Mutating an antibody Fv against a bacterial glutaredoxin

The target was a bacterial glutaredoxin: MIELYLSEHCPYCVKVRNAMEEMQIPYVLRPVIVRSETPIALELKGRGGKAQVPYLVDPDRNVEMYESDDIIDYVRKHSDALLSE

The starting Fv, numbered sequentially along each chain, was: VH: EVQLQESGPSLVKPSQTLSLTCSVTGDTARYMIWSWIRKFPGNKLEYMGYILLSGETGYHPSLKSRISITRDTSKNQHYLQLSSVTTEDTATYYCANRTGVYWGEGTLVTVSA VL: DIVLTQSPATLSVTPGDSVSLSCRASQSILTLLHWYQQKSHESPRLLIKYASTRLSGIPSRFSGSGSGTDFTLSINSVETEDFGMYFCQQVPGAIWTFGGGTKLEIK

Computed backbone of the complex, before any changes:
Amino acid sequence: MIELYLSEHCPYCVKVRNAMEEMQIPYVLRPVIVRSETPIALELKGRGGKAQVPYLVDPDRNVEMYESDDIIDYVRKHSDALLSE
Amino acid sequence: EVQLQESGPSLVKPSQTLSLTCSVTGDTARYMIWSWIRKFPGNKLEYMGYILLSGETGYHPSLKSRISITRDTSKNQHYLQLSSVTTEDTATYYCANRTGVYWGEGTLVTVSA
Amino acid sequence: DIVLTQSPATLSVTPGDSVSLSCRASQSILTLLHWYQQKSHESPRLLIKYASTRLSGIPSRFSGSGSGTDFTLSINSVETEDFGMYFCQQVPGAIWTFGGGTKLEIK
Repeated sequence: MIELYLSEHCPYCVKVRNAMEEMQIPYVLRPVIVRSETPIALELKGRGGKAQVPYLVDPDRNVEMYESDDIIDYVRKHSDALLSE
Repeated sequence: EVQLQESGPSLVKPSQTLSLTCSVTGDTARYMIWSWIRKFPGNKLEYMGYILLSGETGYHPSLKSRISITRDTSKNQHYLQLSSVTTEDTATYYCANRTGVYWGEGTLVTVSA
Repeated sequence: DIVLTQSPATLSVTPGDSVSLSCRASQSILTLLHWYQQKSHESPRLLIKYASTRLSGIPSRFSGSGSGTDFTLSINSVETEDFGMYFCQQVPGAIWTFGGGTKLEIK
């Protein structure tokens, strides 16, 4: 199951959440307080190099990425596999 | 699955630019964050930097003035350039993804007059 | 700014011995630490992610523990294929930092 690092008020995160709802693809939410040193924010910076949201983790394919449009494109292209989980 | 292979010259003269290519295969390779790491004589590892899918980079502070990492997504390749090399840049150079799961075989680059 | 100190630098053992390798961080990194093995003439191999999560395909004799500043890689009943270098890597931050390594060698 994919994981999404998101912040509730980030417009790009809202864009990703809306796309996931439209595609009916389940995911694990990892809530990020941006510009913080919480455990989740530190982990995110370690994963991608920046404490920036939205961020995708697909552990089954070892893929991780920033950018809402790239995330949506990736999920859409892999939607059949992600729905069969 | 995902496979990586470094290529480039094995010998570079001091003051020149070291240029390496990482060629990647695999269905999900184009989406990954790519890294360059080097191993010095004496088994010391140094993370050199990364490149995101967007082309944005992050570099080790000690290399920031001399390093450039670029990518060509259509060729599934990413590149390392390190300028003004000295004998202290002699190392085995690896490309790897940012999760640390996939590594190339490594290529030894010797900097010698 | 985070320094990882691995000890011992060299560990000489007989196959069948159980061993522990230490990695100490200069400040807390929570559980954000990876362990790699590198055998002669091979690339690094990720063994343990996030202090204690073993990757698929890694033998169960390898285990990781610790949090904060003190981390341990344990190998129960060392096999001949286990000899080589072991590195810890801190995860927090844009730039990875590696420890100096521990060489596991045959006695």

All structures and binding outcomes described here were predicted by computation, not measured.

The first variant carried VH Leu52Val, in CDR-H2, where leucine rested against Tyr66 in a target loop. The mutation was computed to be unfavorable, and the starting design remained the incumbent, the best design so far. The variant could not be placed reliably on the target, so its contacts are unknown. Valine is shorter and branches nearer the backbone, and may have lacked the reach to cover the tyrosine ring.

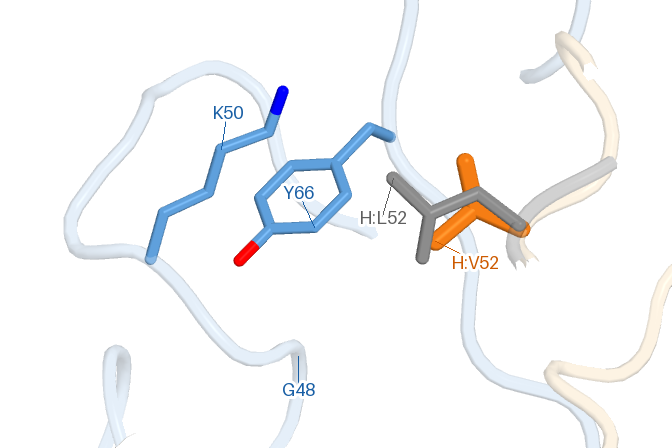
VH Leu52Val is shown with target Gly48, Lys50 and Tyr66, with the old side chain gray, the new one orange and target residues blue. In every panel, a dashed line is a polar contact in that particular model; the description keeps to bonds found in a majority of the models.

VH Thr99Asn altered a CDR-H3 threonine that lay against Glu64, on a target strand. The modelled interface improved greatly, and this variant became the incumbent. Asparagine hydrogen-bonded to target Asn62, while VL Tyr50 gained contact with target Glu43. An amide can both donate and accept hydrogen bonds, which probably made it a good partner for another asparagine.

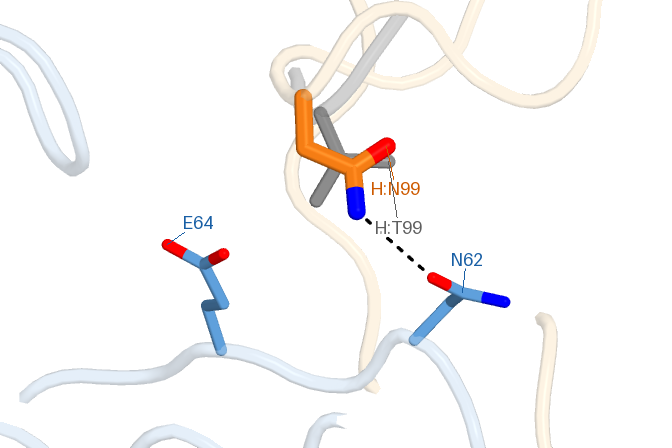
VH Thr99Asn is shown beside target Asn62 and Glu64.

Next came VH Leu53Tyr, at a CDR-H2 position where leucine touched Asp70 on a target helix. This was computed to be favorable and was carried forward. Tyrosine kept that contact and also reached target Met65. VL Trp96 gained packing and a backbone hydrogen bond at target Gly46, although some VH contacts elsewhere were lost. Methionine packs well against aromatic rings, so covering Met65 was a plausible source of the gain.

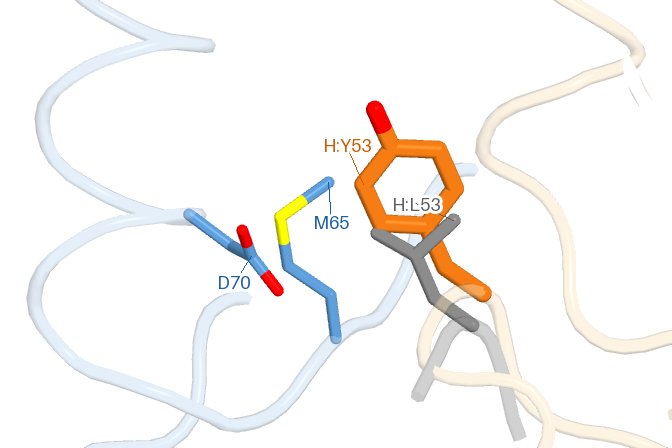
VH Leu53Tyr is shown with target Met65 and Asp70.

VH Asn99Ser replaced the amide bonded to target Asn62 with a small hydroxyl side chain. The modelled interface deteriorated, so asparagine stayed. Serine only grazed target Asn62 and Glu64, and new hydrogen bonds from CDR-H1 did not compensate. Since neither serine nor threonine made the bond to Asn62, the position seemed to need the amide's reach as well as its polarity.

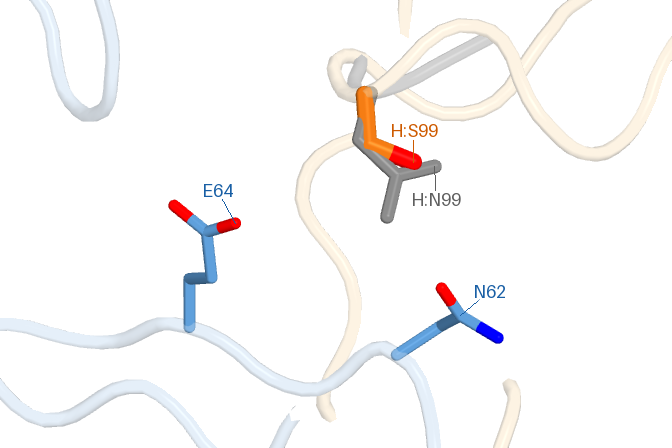
VH Asn99Ser is shown with target Asn62 and Glu64.

In CDR-H1, VH Met32Thr changed a methionine lying along target strand residues Asn62 and Val63. It was computed to be strongly unfavorable and was discarded. No trustworthy pose emerged, leaving the cause uncertain. A long, flexible methionine can mold itself to a surface in a way that a short, branched, polar threonine probably could not.

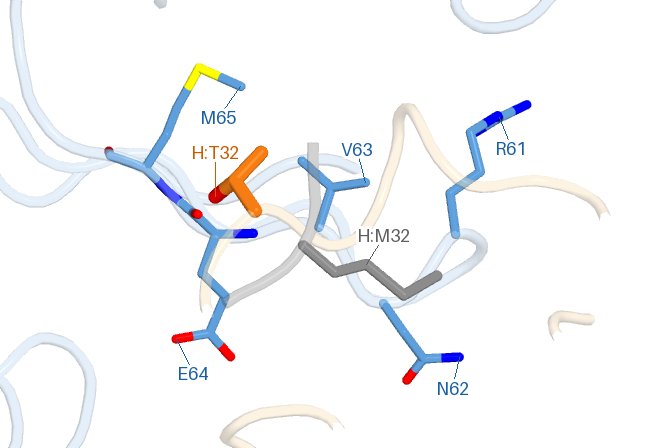
VH Met32Thr, laid onto the earlier design's pose, is shown with target Arg61, Asn62, Val63, Glu64 and Met65.

VH Tyr53Trp enlarged the ring that contacted target Met65 and Asp70. The modelled interface deteriorated sharply, and the incumbent kept its tyrosine. Tryptophan still touched Asp70 but no longer met Met65, and a few contacts gained elsewhere did not rescue it. The broader ring may have been unable to settle against the methionine.

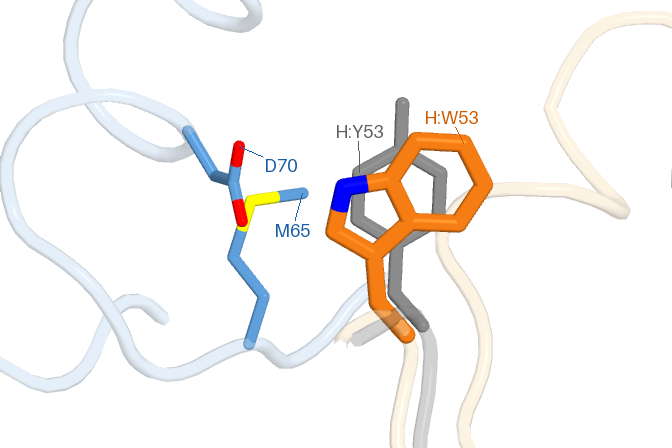
VH Tyr53Trp is shown near target Met65 and Asp70.

VH Tyr53Val put a small aliphatic group in place of the same ring over target Met65 and Asp70. The change was computed to be highly unfavorable, so it was dropped. Valine missed Met65 and hardly reached Asp70, while VL Trp96 lost its packing against target Gly46. In this pose, the shorter side chain apparently left the patch uncovered.

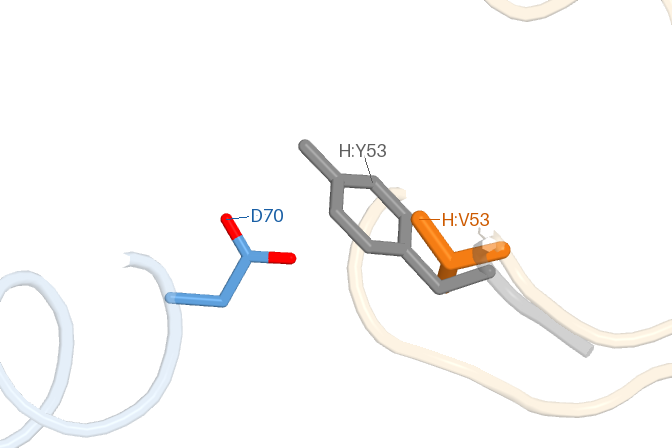
VH Tyr53Val is shown with target Asp70, the old binder laid onto the new pose.

In CDR-L2, VL Tyr50Lys exchanged a tyrosine that leaned on Glu43 in a target helix. The modelled interface was essentially unchanged, and the incumbent stood. Lysine formed a salt bridge with Glu43 but also sat near the positive charge of target Arg47. Attraction and repulsion may have cancelled, a reminder to examine all the neighbors of an added charge.

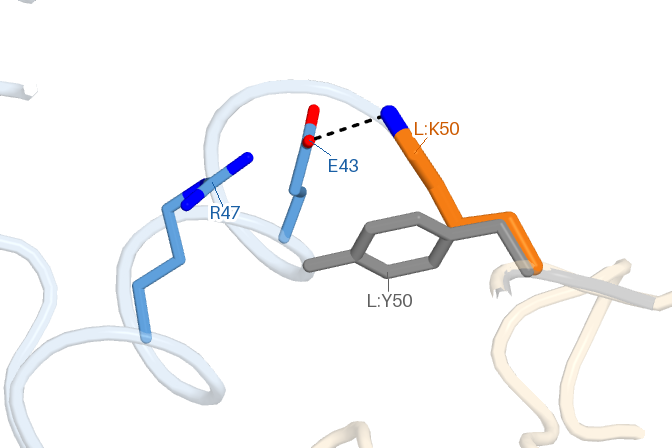
VL Tyr50Lys is shown with target Glu43 and Arg47.

VH Tyr53Arg introduced a positive charge where tyrosine spanned target Met65 and Asp70. A large deterioration of the modelled interface followed, and the variant was set aside. Arginine made a salt bridge with Asp70 but lost Met65, and VH Tyr31 slipped away from target Val63 and His78. The charge pair, probably weakened by surrounding water, seemed a poor trade for that packing.

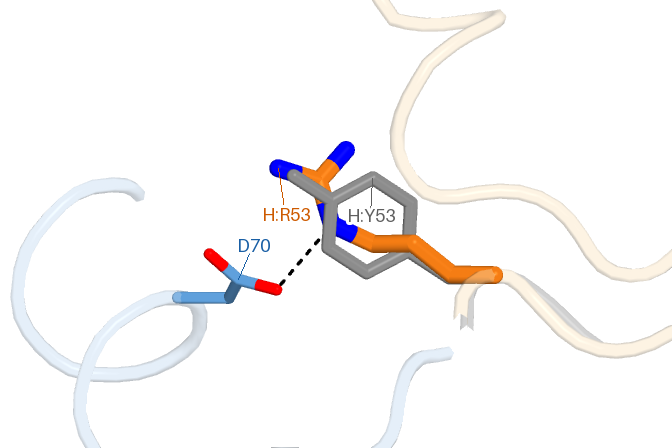
VH Tyr53Arg is shown with target Asp70, the old binder laid onto the new pose.

VH Thr28Trp was made in CDR-H1, where threonine touched Arg61 in a target loop. The modelled interface improved, making this the new incumbent. Tryptophan retained Arg61 and extended to Tyr74, His78 and Ala81 on a target helix, while VH Tyr31 gained a hydrogen bond to His78. The broad ring likely helped by covering aromatic surface beyond threonine's reach.

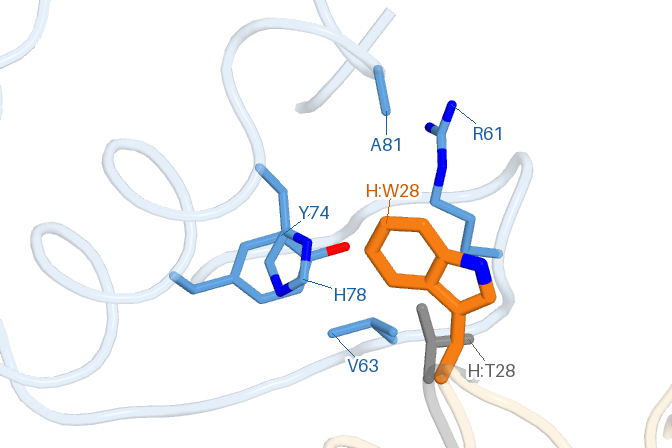
VH Thr28Trp is shown among target Arg61, Val63, Tyr74, His78 and Ala81.

Nearby, VH Tyr31Ile replaced a tyrosine that packed against target Val63, Met65, Tyr74 and His78 and hydrogen-bonded to that histidine. This was computed to be very unfavorable, and tyrosine was retained. The variant's position on the target was too uncertain to interpret. Isoleucine has neither a flat ring nor a hydroxyl, so it presumably could not bridge the strand and helix in the same way.

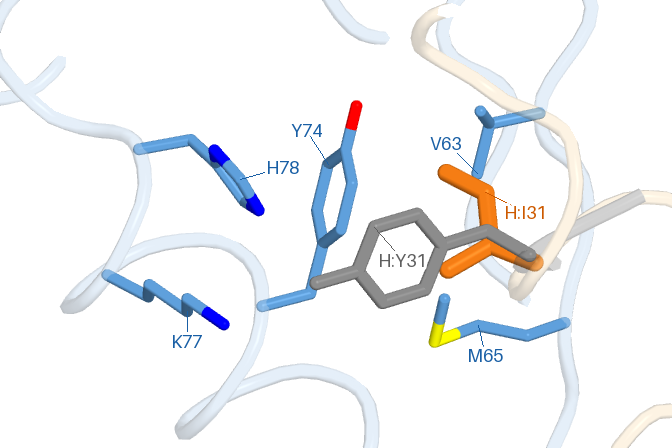
VH Tyr31Ile, laid onto the earlier design's pose, is shown with target Val63, Met65, Tyr74, Lys77 and His78.

VL Gly93Tyr added a side chain in CDR-L3, where glycine only skimmed target Lys45 and Gly46. The modelled interface neither improved nor deteriorated appreciably, so glycine stayed. Tyrosine made equally faint contact with the same residues, suggesting that its extra bulk found little target surface to cover.

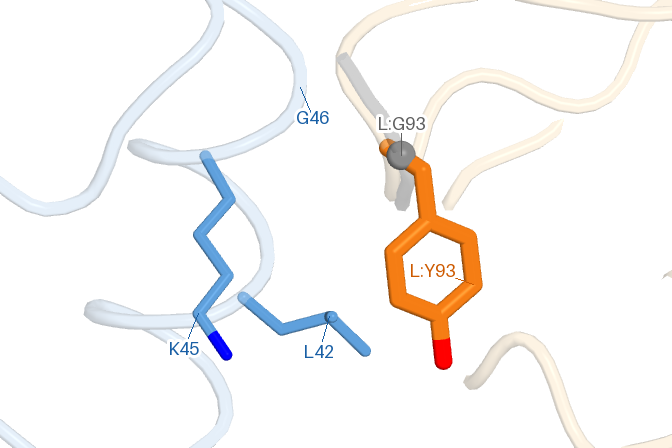
VL Gly93Tyr is shown near target Leu42, Lys45 and Gly46.

With VH Trp28Leu, an aliphatic side chain replaced the ring touching target Arg61, Tyr74, His78 and Ala81. The mutation was computed to be unfavorable and was not kept. Leucine held Arg61 and His78 but lost Tyr74 and Ala81, and the hydrogen bond from VH Tyr31 to His78 disappeared. Hydrophobicity alone seemed insufficient without the span of a ring.

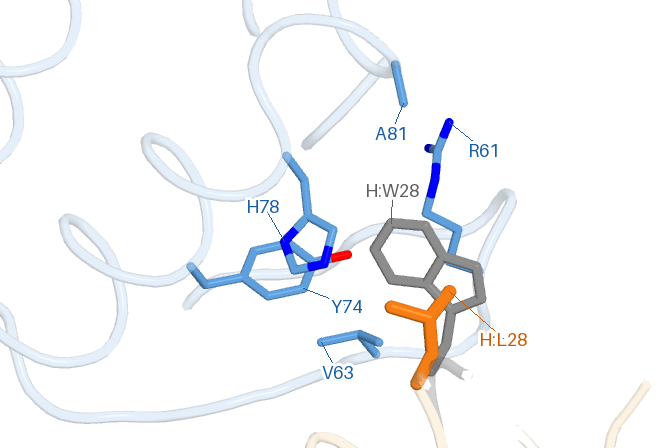
VH Trp28Leu is shown with target Arg61, Val63, Tyr74, His78 and Ala81.

VL Pro92Leu changed a CDR-L3 proline that made only glancing contact with target Leu42 and Gly46. The modelled interface improved, and the variant took over as incumbent. Leucine packed against Leu42, as did VL Leu30, and VL Tyr50 gained contact with target Arg47. At target Gly46, VL Val91 lost its packing and VL Trp96 its hydrogen bond. Enclosing the nonpolar Leu42 probably outweighed those losses.

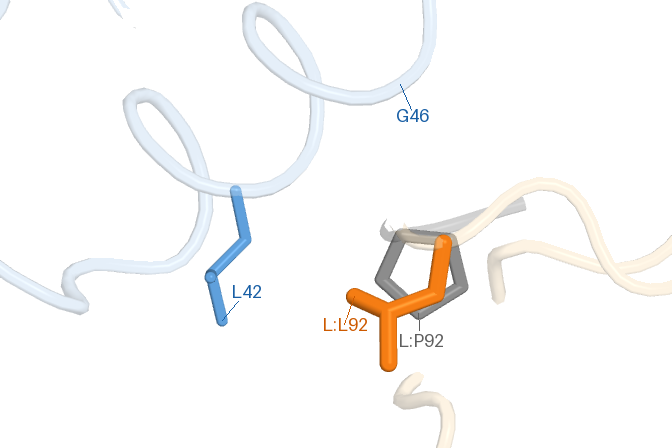
VL Pro92Leu is shown with target Leu42 and Gly46.

VL Leu92Phe then substituted a ring for the leucine resting on target Leu42. It was computed to be roughly neutral, leaving leucine in place. Phenylalanine also packed against Leu42, and VL Trp96 regained its hydrogen bond to the target Gly46 backbone. Either hydrophobic side chain appeared adequate to cover this spot.

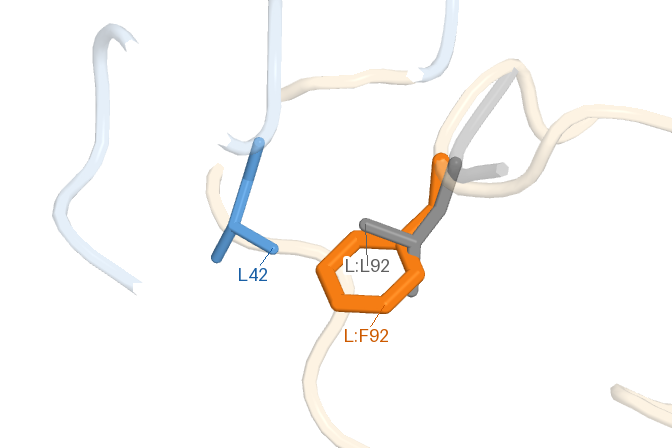
VL Leu92Phe is shown beside target Leu42.

VH Tyr53Val was tried again, now alongside VH Trp28 and VL Leu92, with tyrosine still contacting target Met65 and Asp70. The modelled interface held about level, and the incumbent was retained. This time valine touched Met65, and VH Tyr31 gained a backbone-to-backbone hydrogen bond with target Glu64. Across the substitutions at VH position 53, contact with Met65 tracked the better predictions, suggesting that it mattered more than the ring itself. The same mutation could thus fare differently as the rest of the binder changed.

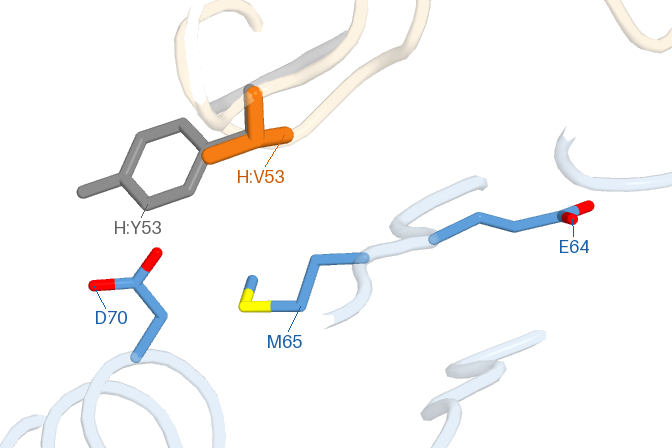
VH Tyr53Val is shown with target Glu64, Met65 and Asp70.

VH Trp28Phe reduced the size of the ring lying against target Arg61, Tyr74, His78 and Ala81. The modelled interface showed no clear change, and tryptophan stayed. Phenylalanine gave up Ala81 but picked up target Val63 and kept the rest. Both aromatic residues reached Tyr74, unlike threonine or leucine, which may explain their advantage.

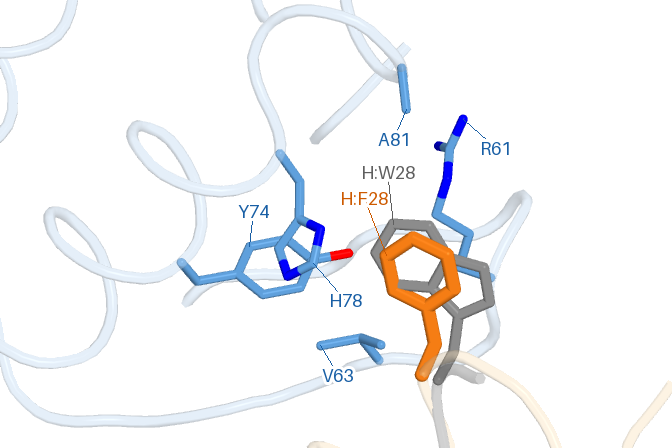
VH Trp28Phe is shown with target Arg61, Val63, Tyr74, His78 and Ala81.

The best design overall combined VH Thr28Trp + Leu53Tyr + Thr99Asn with VL Pro92Leu. Its modelled interface was confidently placed and greatly improved over the starting one.

Its sequence was: VH: EVQLQESGPSLVKPSQTLSLTCSVTGDWARYMIWSWIRKFPGNKLEYMGYILYSGETGYHPSLKSRISITRDTSKNQHYLQLSSVTTEDTATYYCANRNGVYWGEGTLVTVSA VL: DIVLTQSPATLSVTPGDSVSLSCRASQSILTLLHWYQQKSHESPRLLIKYASTRLSGIPSRFSGSGSGTDFTLSINSVETEDFGMYFCQQVLGAIWTFGGGTKLEIK

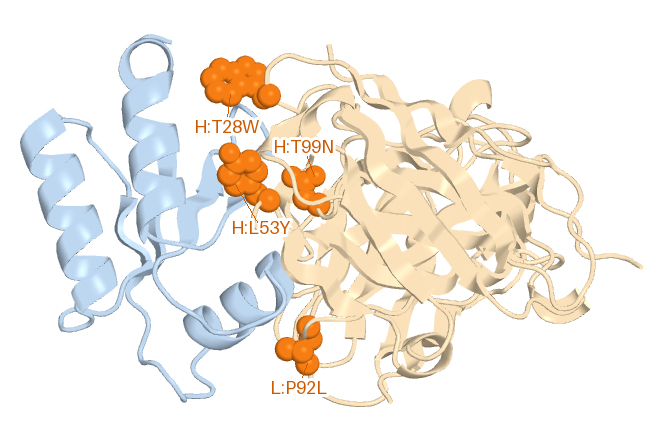
The whole final complex is shown with the target pale blue, the binder pale orange and side chains that differ from the start as orange spheres.

The predictions favored a binder that covered the target's nonpolar surface and made well-placed hydrogen bonds beside it. Around target Val63, Met65, Tyr74 and His78, this meant tyrosine at VH 31 and an aromatic residue, tryptophan or phenylalanine, at VH 28. VH 53 did best when it touched target Met65, which tyrosine managed in every incumbent that carried it and valine only in the later background. Target Asn62 was best served by the amide of VH Asn99, with VH Met32 alongside, and target Tyr66 by VH Leu52. Target Leu42 called for a sizeable hydrophobic residue at VL 92, either leucine or phenylalanine.

The final model also held hydrogen bonds from VH Arg98 to the backbone of target Gly46 and Arg47 and from VH Tyr102 to target Asn62, plus a salt bridge between VH Glu56 and target Lys50, though these binder positions were never varied. The predictions argued against the smaller replacements tried at VH 31, 32, 52 and 99, leucine at VH 28, and tryptophan or arginine at VH 53. They offered no reward for bulk that found no surface, or for a salt bridge that cost packing or brought like charges together.